Mutating a nanobody against a SnoaL-like enzyme

The target is a putative SnoaL-like aldol condensation-catalyzing enzyme from Streptosporangium saharense.

Target sequence: MTSKREKNRKLVEDFYRMAFQENRHEEAIRTYAGPKYVQHNPFVPDGAEGFVKFFAEWQENKSPHFRQDILRVVADEEYVAVHAHMQFGPDKPSTVLVDIFRIEDDRIVEHWDVYREVPDPATVPHSNGVL

Starting nanobody, numbered sequentially along the chain: EVQLVESGGGLVQPGGSLRLSCAASGFPFSRYVMSWVRQAPGKGLEWVAVISQNGDRTDYVDSVKGRFTISRDNAKKSLYLQMNSLRAEDTAVYYCARALGMDAFARHGGFVVRGQGTLVTVSS

Predicted starting complex, target first:
Amino acid sequence: MTSKREKNRKLVEDFYRMAFQENRHEEAIRTYAGPKYVQHNPFVPDGAEGFVKFFAEWQENKSPHFRQDILRVVADEEYVAVHAHMQFGPDKPSTVLVDIFRIEDDRIVEHWDVYREVPDPATVPHSNGVL
Amino acid sequence: EVQLVESGGGLVQPGGSLRLSCAASGFPFSRYVMSWVRQAPGKGLEWVAVISQNGDRTDYVDSVKGRFTISRDNAKKSLYLQMNSLRAEDTAVYYCARALGMDAFARHGGFVVRGQGTLVTVSS
């Protein structure tokens, strides 16, 4: 028997891999989003249609070396947070992000994110990395 | 629907200056981050500069810092690039672009090019 937390985690992991590792953005949002998809990223238009438009435009000029790898996933009965690492190619600064999704009726219905560029390790006052 | 028309390119000697302009239409210009990108002969598109919606934040590729200035006029739906101290390696077709953010996306392919561009040639 799978807990709500485990179902939510798997739901978002499956969405995330399809959308951002397999580059199947439209299929992913149409498969996993609910009747509404409320967007809080300041650059992405609202809804599933906004998601599709944004990522279609991203695909026009993104690097063939682009990767978005899952580092950690934390879930409860309503929210899933994905800690991820975006890489844009060799010798380019990468980005660490957290995506937060709200789940309602076994569907993704709301999204937030935050980003931070990975700094030069020489400027970090410890040796633990920043991912 | 999105229309971007670049102008102001030309032939200029090293050390010279040019001012590029971009007229935008077909989208709510003031709500979008904007960029300049360029394509040197035989090369891919390179991000040059980005400017926030209200113009209060800018960023530049290292090779043009201190020489180029991006600006915008939201009332005129126009984007500008002032290019000073031009070098031979600045020779490229310059494109106005709608940016997909202010961050690493904008710098690494997160831009929407729709215009024909304007050619800048820096040569003796």

Every structure and every effect on binding described here is a computational estimate, not a measurement.

The first variant is Arg98Lys, in the binder's third complementarity-determining region (CDR3). Arg98 forms a salt bridge with target Glu57 but also lies near the positive target Lys53. For the Arg98Lys variant, the interface is predicted to bind better. Lysine keeps both the bridge and the like-charged neighbor, so the contacts do not explain the gain, though its smaller charged group may fit more easily. This variant becomes the running best.

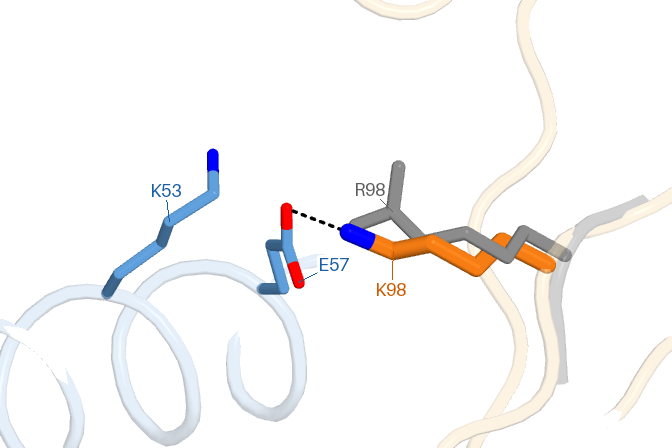
Arg98Lys beside target Lys53 and Glu57, with the old side chain gray, the new one orange and target residues blue. In every panel, a dashed line is a polar contact in that particular model; the discussion ignores those that don't recur across predictions.

Leu100Phe changes a CDR3 leucine that rests against target Phe54, Glu57 and Trp58. If this mutation is applied, predicted binding goes down sharply. The ring touches target Phe43 and Phe54 but leaves Glu57 and Trp58. Binder Arg114 replaces Lys98 as the partner of target Glu57, and binder Val33 loses target Phe43. The larger side chain seems to fit only by disturbing its surroundings.

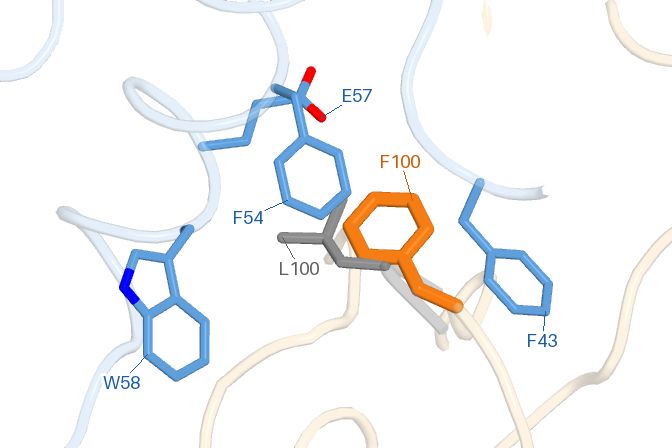
Leu100Phe with target Phe43, Phe54, Glu57 and Trp58.

Gly109His adds a ring where CDR3 only grazes target Trp58, Asn61 and Lys62. With Gly109His, modelled binding suffers greatly. The binder cannot be placed reliably on the target, leaving no new contacts to interpret. The loop may need glycine's small size or backbone freedom here.

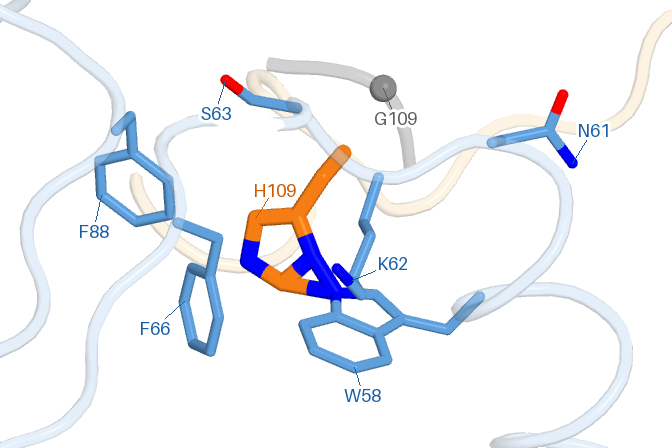
Gly109His near target Trp58, Asn61, Lys62 and Phe88.

Leu100Ile exchanges the leucine lying on target Phe54, Glu57 and Trp58 for its isomer. This variant is predicted to bind far worse, and it yields no trustworthy model of the complex. Isoleucine is similarly hydrophobic but branches closer to the backbone, which suggests that shape matters at this position.

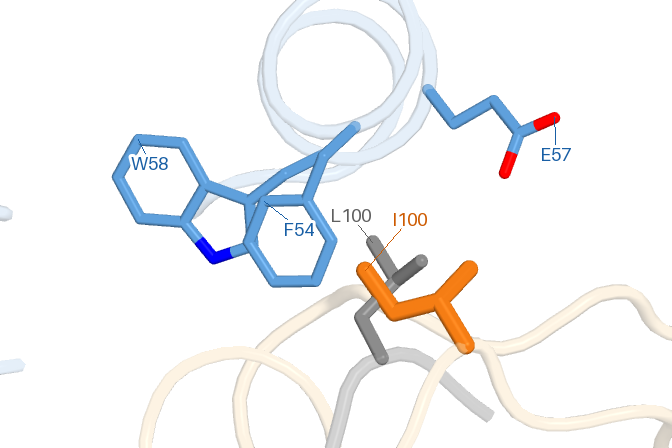
Leu100Ile with target Phe54, Glu57 and Trp58.

Gly110Trp puts the largest side chain on a CDR3 residue that just brushes target Trp58. Once it is applied, computed binding falls steeply. The binding arrangement becomes uncertain, so crowding or a distorted loop is only a possible explanation.

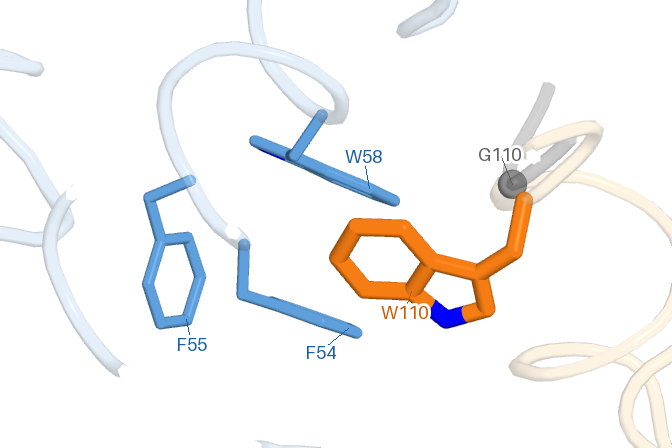
Gly110Trp near target Phe54, Phe55 and Trp58.

Leu100Met offers a flexible, unbranched chain to target Phe54, Glu57 and Trp58, the leucine's partners. With Leu100Met, predicted binding suffers badly. Methionine holds on to Phe54 alone. As with phenylalanine, binder Lys98 gives up target Glu57 to binder Arg114, and binder Val33 parts from target Phe43. Leucine's forked tip may be what spans this patch and keeps the nearby residues in place.

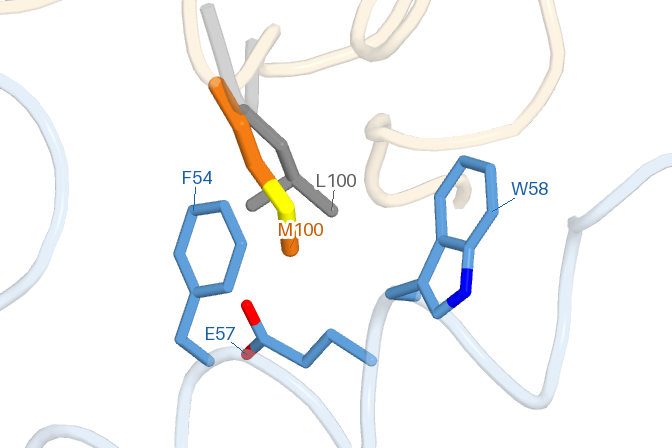
Leu100Met beside target Phe54, Glu57 and Trp58.

Gly101Tyr introduces an aromatic ring at a CDR3 glycine in faint contact with target Phe43. For this variant, the interface is predicted to bind much worse. Stacking two rings is chemically plausible, but no dependable structure emerges to support it. There may be too little room for tyrosine.

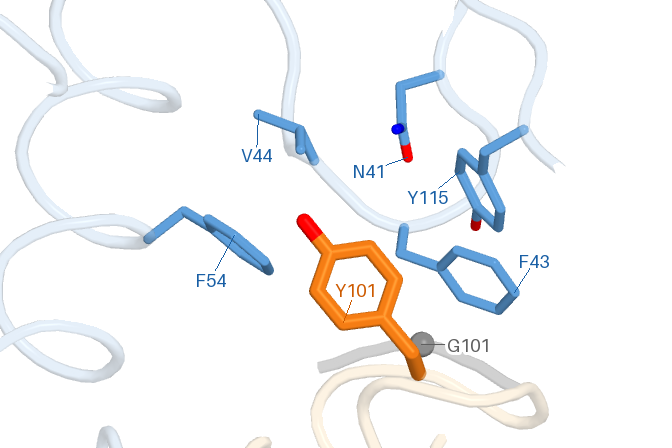
Gly101Tyr among target Asn41, Phe43, Val44, Phe54 and Tyr115.

Leu100Pro replaces the leucine against target Phe54, Glu57 and Trp58 with a residue that constrains the backbone. If it is applied, binding is expected to drop a long way. The binder shifts, and proline meets target Phe43 instead. Binder Tyr32 takes over from Val33 on that same ring, while binder Ala104 gains contact with target Pro93 and a backbone hydrogen bond to target Glu117. These additions apparently cannot repay the loss of leucine's packing and of the salt bridge from binder Lys98.

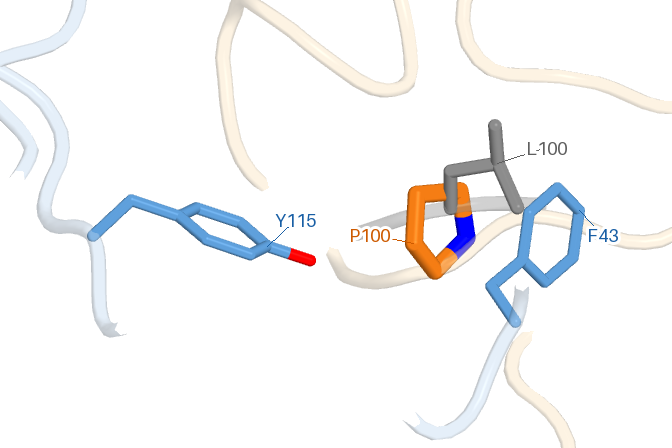
Leu100Pro near target Phe43 and Tyr115, with the old binder laid onto the new pose.

Gly110Asn places a modest polar side chain where glycine skims target Trp58. In this case, modelled binding suffers severely, and the complex cannot be predicted with confidence. Asparagine is much smaller than tryptophan, so the position may tolerate very little beyond glycine.

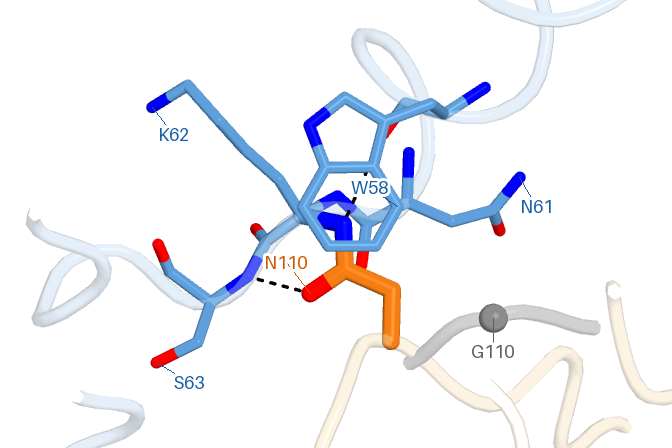
Gly110Asn with target Trp58, Asn61, Lys62 and Ser63.

Val112Thr swaps a methyl group for a hydroxyl in a CDR3 residue that leans on target Glu57. The Val112Thr variant is predicted to bind far worse. Threonine makes only glancing contact with target Glu57 and Asn61. Further away, binder Ala104 gains target Thr95, while binder Phe105 loses target Phe88. Because valine and threonine are close in size, the added polarity is the likelier cause, perhaps by changing how the loop sits.

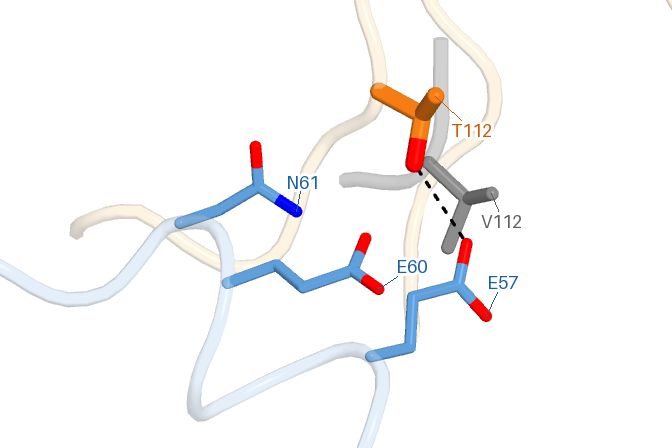
Val112Thr beside target Glu57, Glu60 and Asn61.

Asp103Gly removes an acidic CDR3 side chain that lies against target Tyr115. When it is applied, predicted binding goes up. Glycine gives up that contact and only brushes target Glu117. The gain may come from taking a negative charge away from this glutamate, or from letting the loop relax, although the contacts establish neither. The running best now carries Arg98Lys + Asp103Gly.

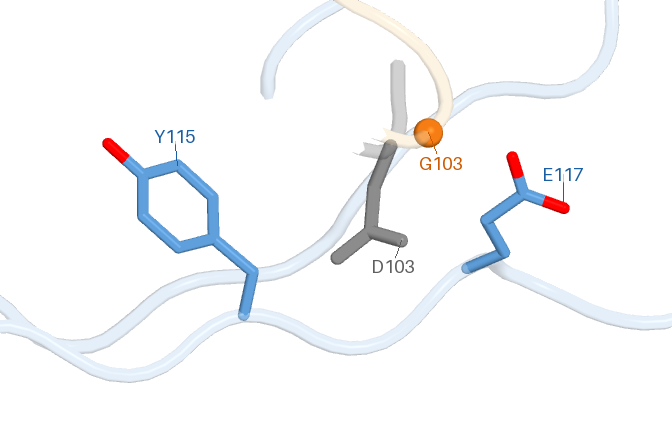
Asp103Gly with target Tyr115 and Glu117.

Gly109Leu adds a hydrophobic side chain at the glycine lightly touching target Trp58, Asn61 and Lys62. With Gly109Leu, computed binding suffers heavily, even though leucine settles against target Trp58, Lys62, Ser63 and Phe88. Added contact can carry a cost, here possibly strain in a loop whose shape depends on glycine.

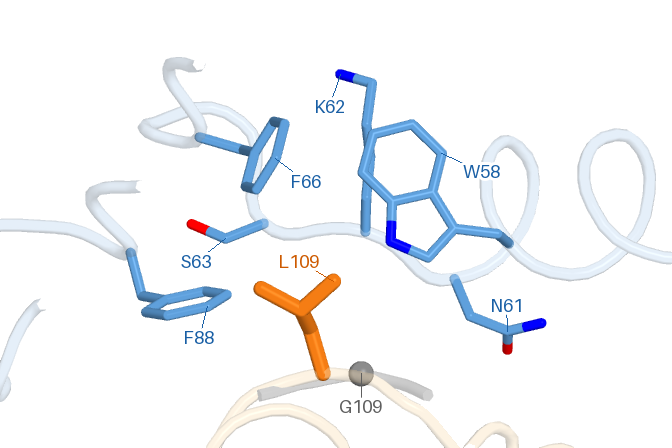
Gly109Leu among target Trp58, Lys62, Ser63 and Phe88.

Phe105Gly deletes the CDR3 ring that nestles against target Trp58 and Met86. For this variant, the interface is expected to bind much worse. No reliable placement of the binder results. The ring probably serves as a hydrophobic anchor, and glycine would both vacate that space and loosen the loop.

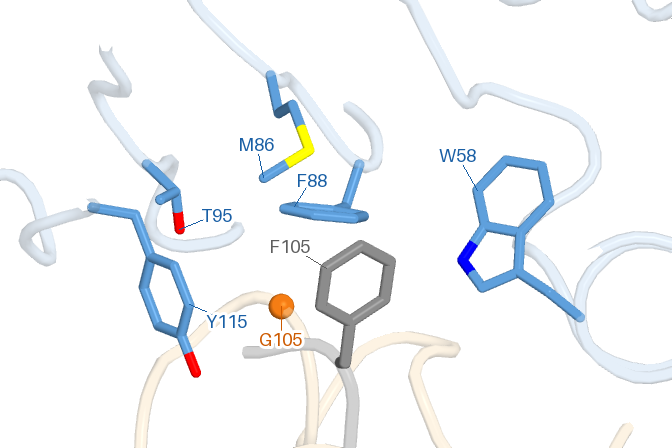
Phe105Gly with target Trp58, Met86, Phe88, Thr95 and Tyr115.

Val33Met lengthens a residue in the binder's CDR1 that touches target Phe43. If it is applied, predicted binding goes down. Methionine meets the same ring and finds no new partner, so the contacts leave the loss unexplained. Holding a more flexible chain still may cost something without any return.

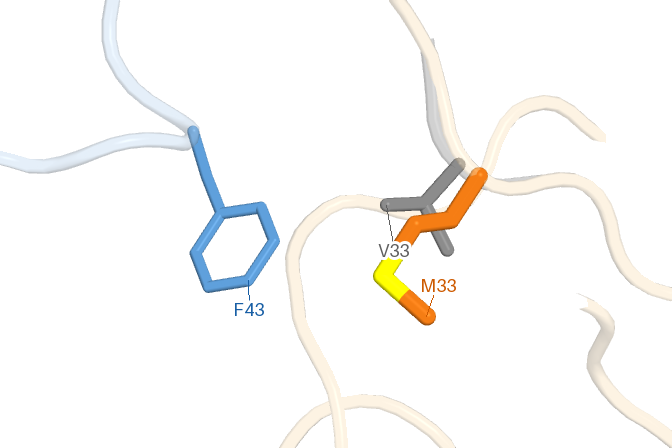
Val33Met beside target Phe43.

Ala104Val enlarges a CDR3 residue resting on target Phe88. With Ala104Val, modelled binding suffers. Valine keeps that contact and also reaches target Thr95, but its branching may crowd the site or restrict the backbone enough to outweigh the extra packing.

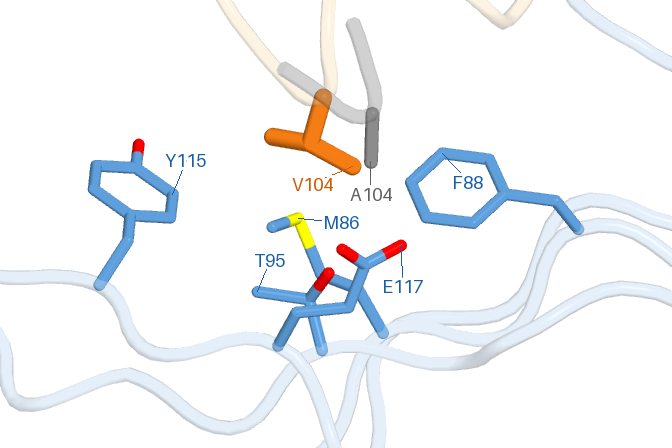
Ala104Val among target Met86, Phe88, Thr95, Tyr115 and Glu117.

Gly110Leu brings an aliphatic chain to the glycine that scarcely reaches target Trp58. This variant is predicted to bind far worse. Leucine contacts target Trp58, Lys62 and Phe88, and binder Gln53 and His108 gain hydrogen bonds to the backbone of target Pro42 and Pro93, respectively. However, binder Phe111 loses both its packing and its backbone hydrogen bond with target Asn61. Together with the tryptophan and asparagine results, this suggests that a side chain at position 110 disrupts the local path of the loop.

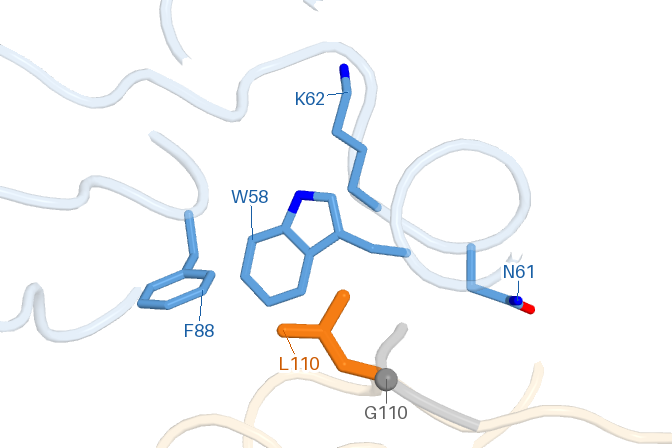
Gly110Leu with target Trp58, Asn61, Lys62 and Phe88.

Gly109Gln supplies a flexible polar chain where glycine grazes target Trp58, Asn61 and Lys62. When it is applied, computed binding falls sharply. Glutamine forms hydrogen bonds to the backbone of target Trp58 and Ser63 and lies against target Trp58, Lys62 and Phe88, but binder Met102 loses target Phe43. Histidine, leucine and glutamine differ widely in chemistry, so their shared result points to a need for glycine's size or flexibility.

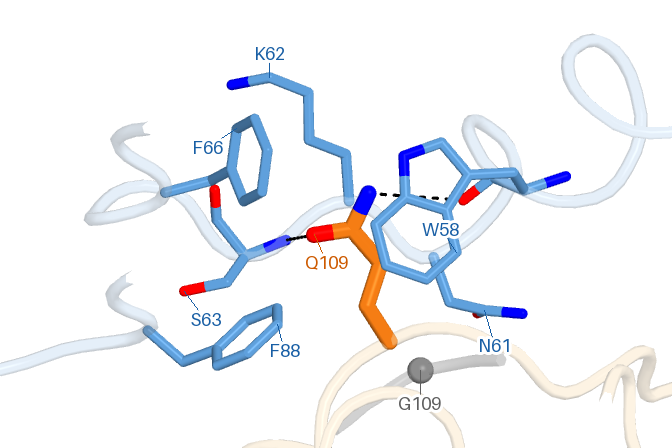
Gly109Gln near target Trp58, Lys62, Ser63 and Phe88.

Lys98Arg restores the original residue, now alongside binder Gly103. The lysine it replaces pairs with target Glu57, close to target Lys53. With Lys98Arg, predicted binding suffers. Arginine has the same charged neighbors, so the contacts again give no reason, but the preference for lysine holds with either aspartate or glycine at position 103. Lys98 stays.

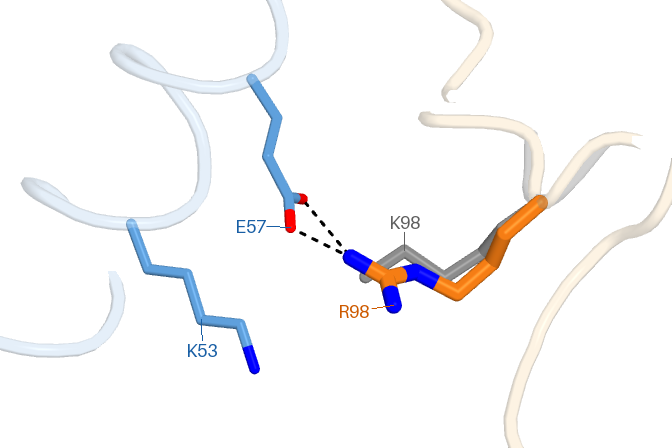
Lys98Arg beside target Lys53 and Glu57.

The best design overall is Arg98Lys + Asp103Gly, which has a confidently modelled interface and is predicted to bind better than the starting nanobody.

Final sequence: EVQLVESGGGLVQPGGSLRLSCAASGFPFSRYVMSWVRQAPGKGLEWVAVISQNGDRTDYVDSVKGRFTISRDNAKKSLYLQMNSLRAEDTAVYYCAKALGMGAFARHGGFVVRGQGTLVTVSS

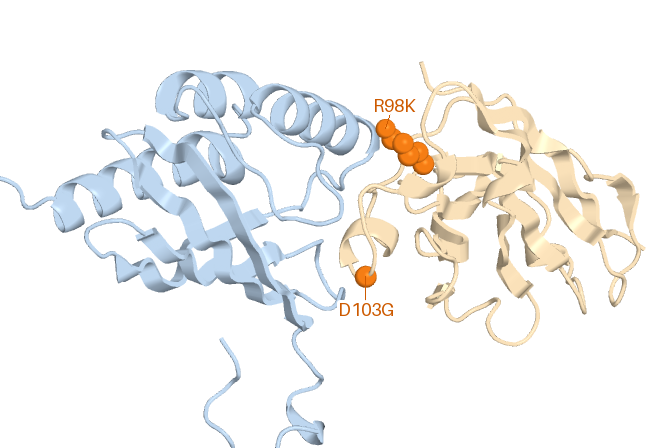
The final complex, with the target pale blue, the binder pale orange and Arg98Lys + Asp103Gly marked by orange spheres.

Against this target, the predictions favor a binder whose CDR3 fits closely over a largely aromatic surface. Binder Leu100 covers target Phe54, Glu57 and Trp58, and the ring of binder Phe105 meets target Trp58 and Met86. Compact nonpolar residues are preferred around them: binder Val33 on target Phe43, Ala104 on target Phe88 and Val112 on target Glu57. Binder Met102 also touches target Phe43, His108 touches target Phe88 and Lys92, and Phe111 makes a backbone hydrogen bond to target Asn61, though no variant tests these positions.

Among the charged contacts, the predictions favor lysine over arginine at binder position 98, opposite target Glu57, while binder Arg114 pairs with target Glu60. They also favor glycine over aspartate at binder position 103. A starting salt bridge between binder Arg107 and target Glu117 is absent from the final model, so it may be dispensable.

The changes to avoid, by these predictions, are reshaping binder Leu100, removing the ring of Phe105, making Val112 polar, adding side chains at Gly101, Gly109 or Gly110 and, less severely, enlarging Val33 or Ala104. A glycine that hardly touches this target is not necessarily a vacancy, since it may be what lets the neighboring side chains reach their partners.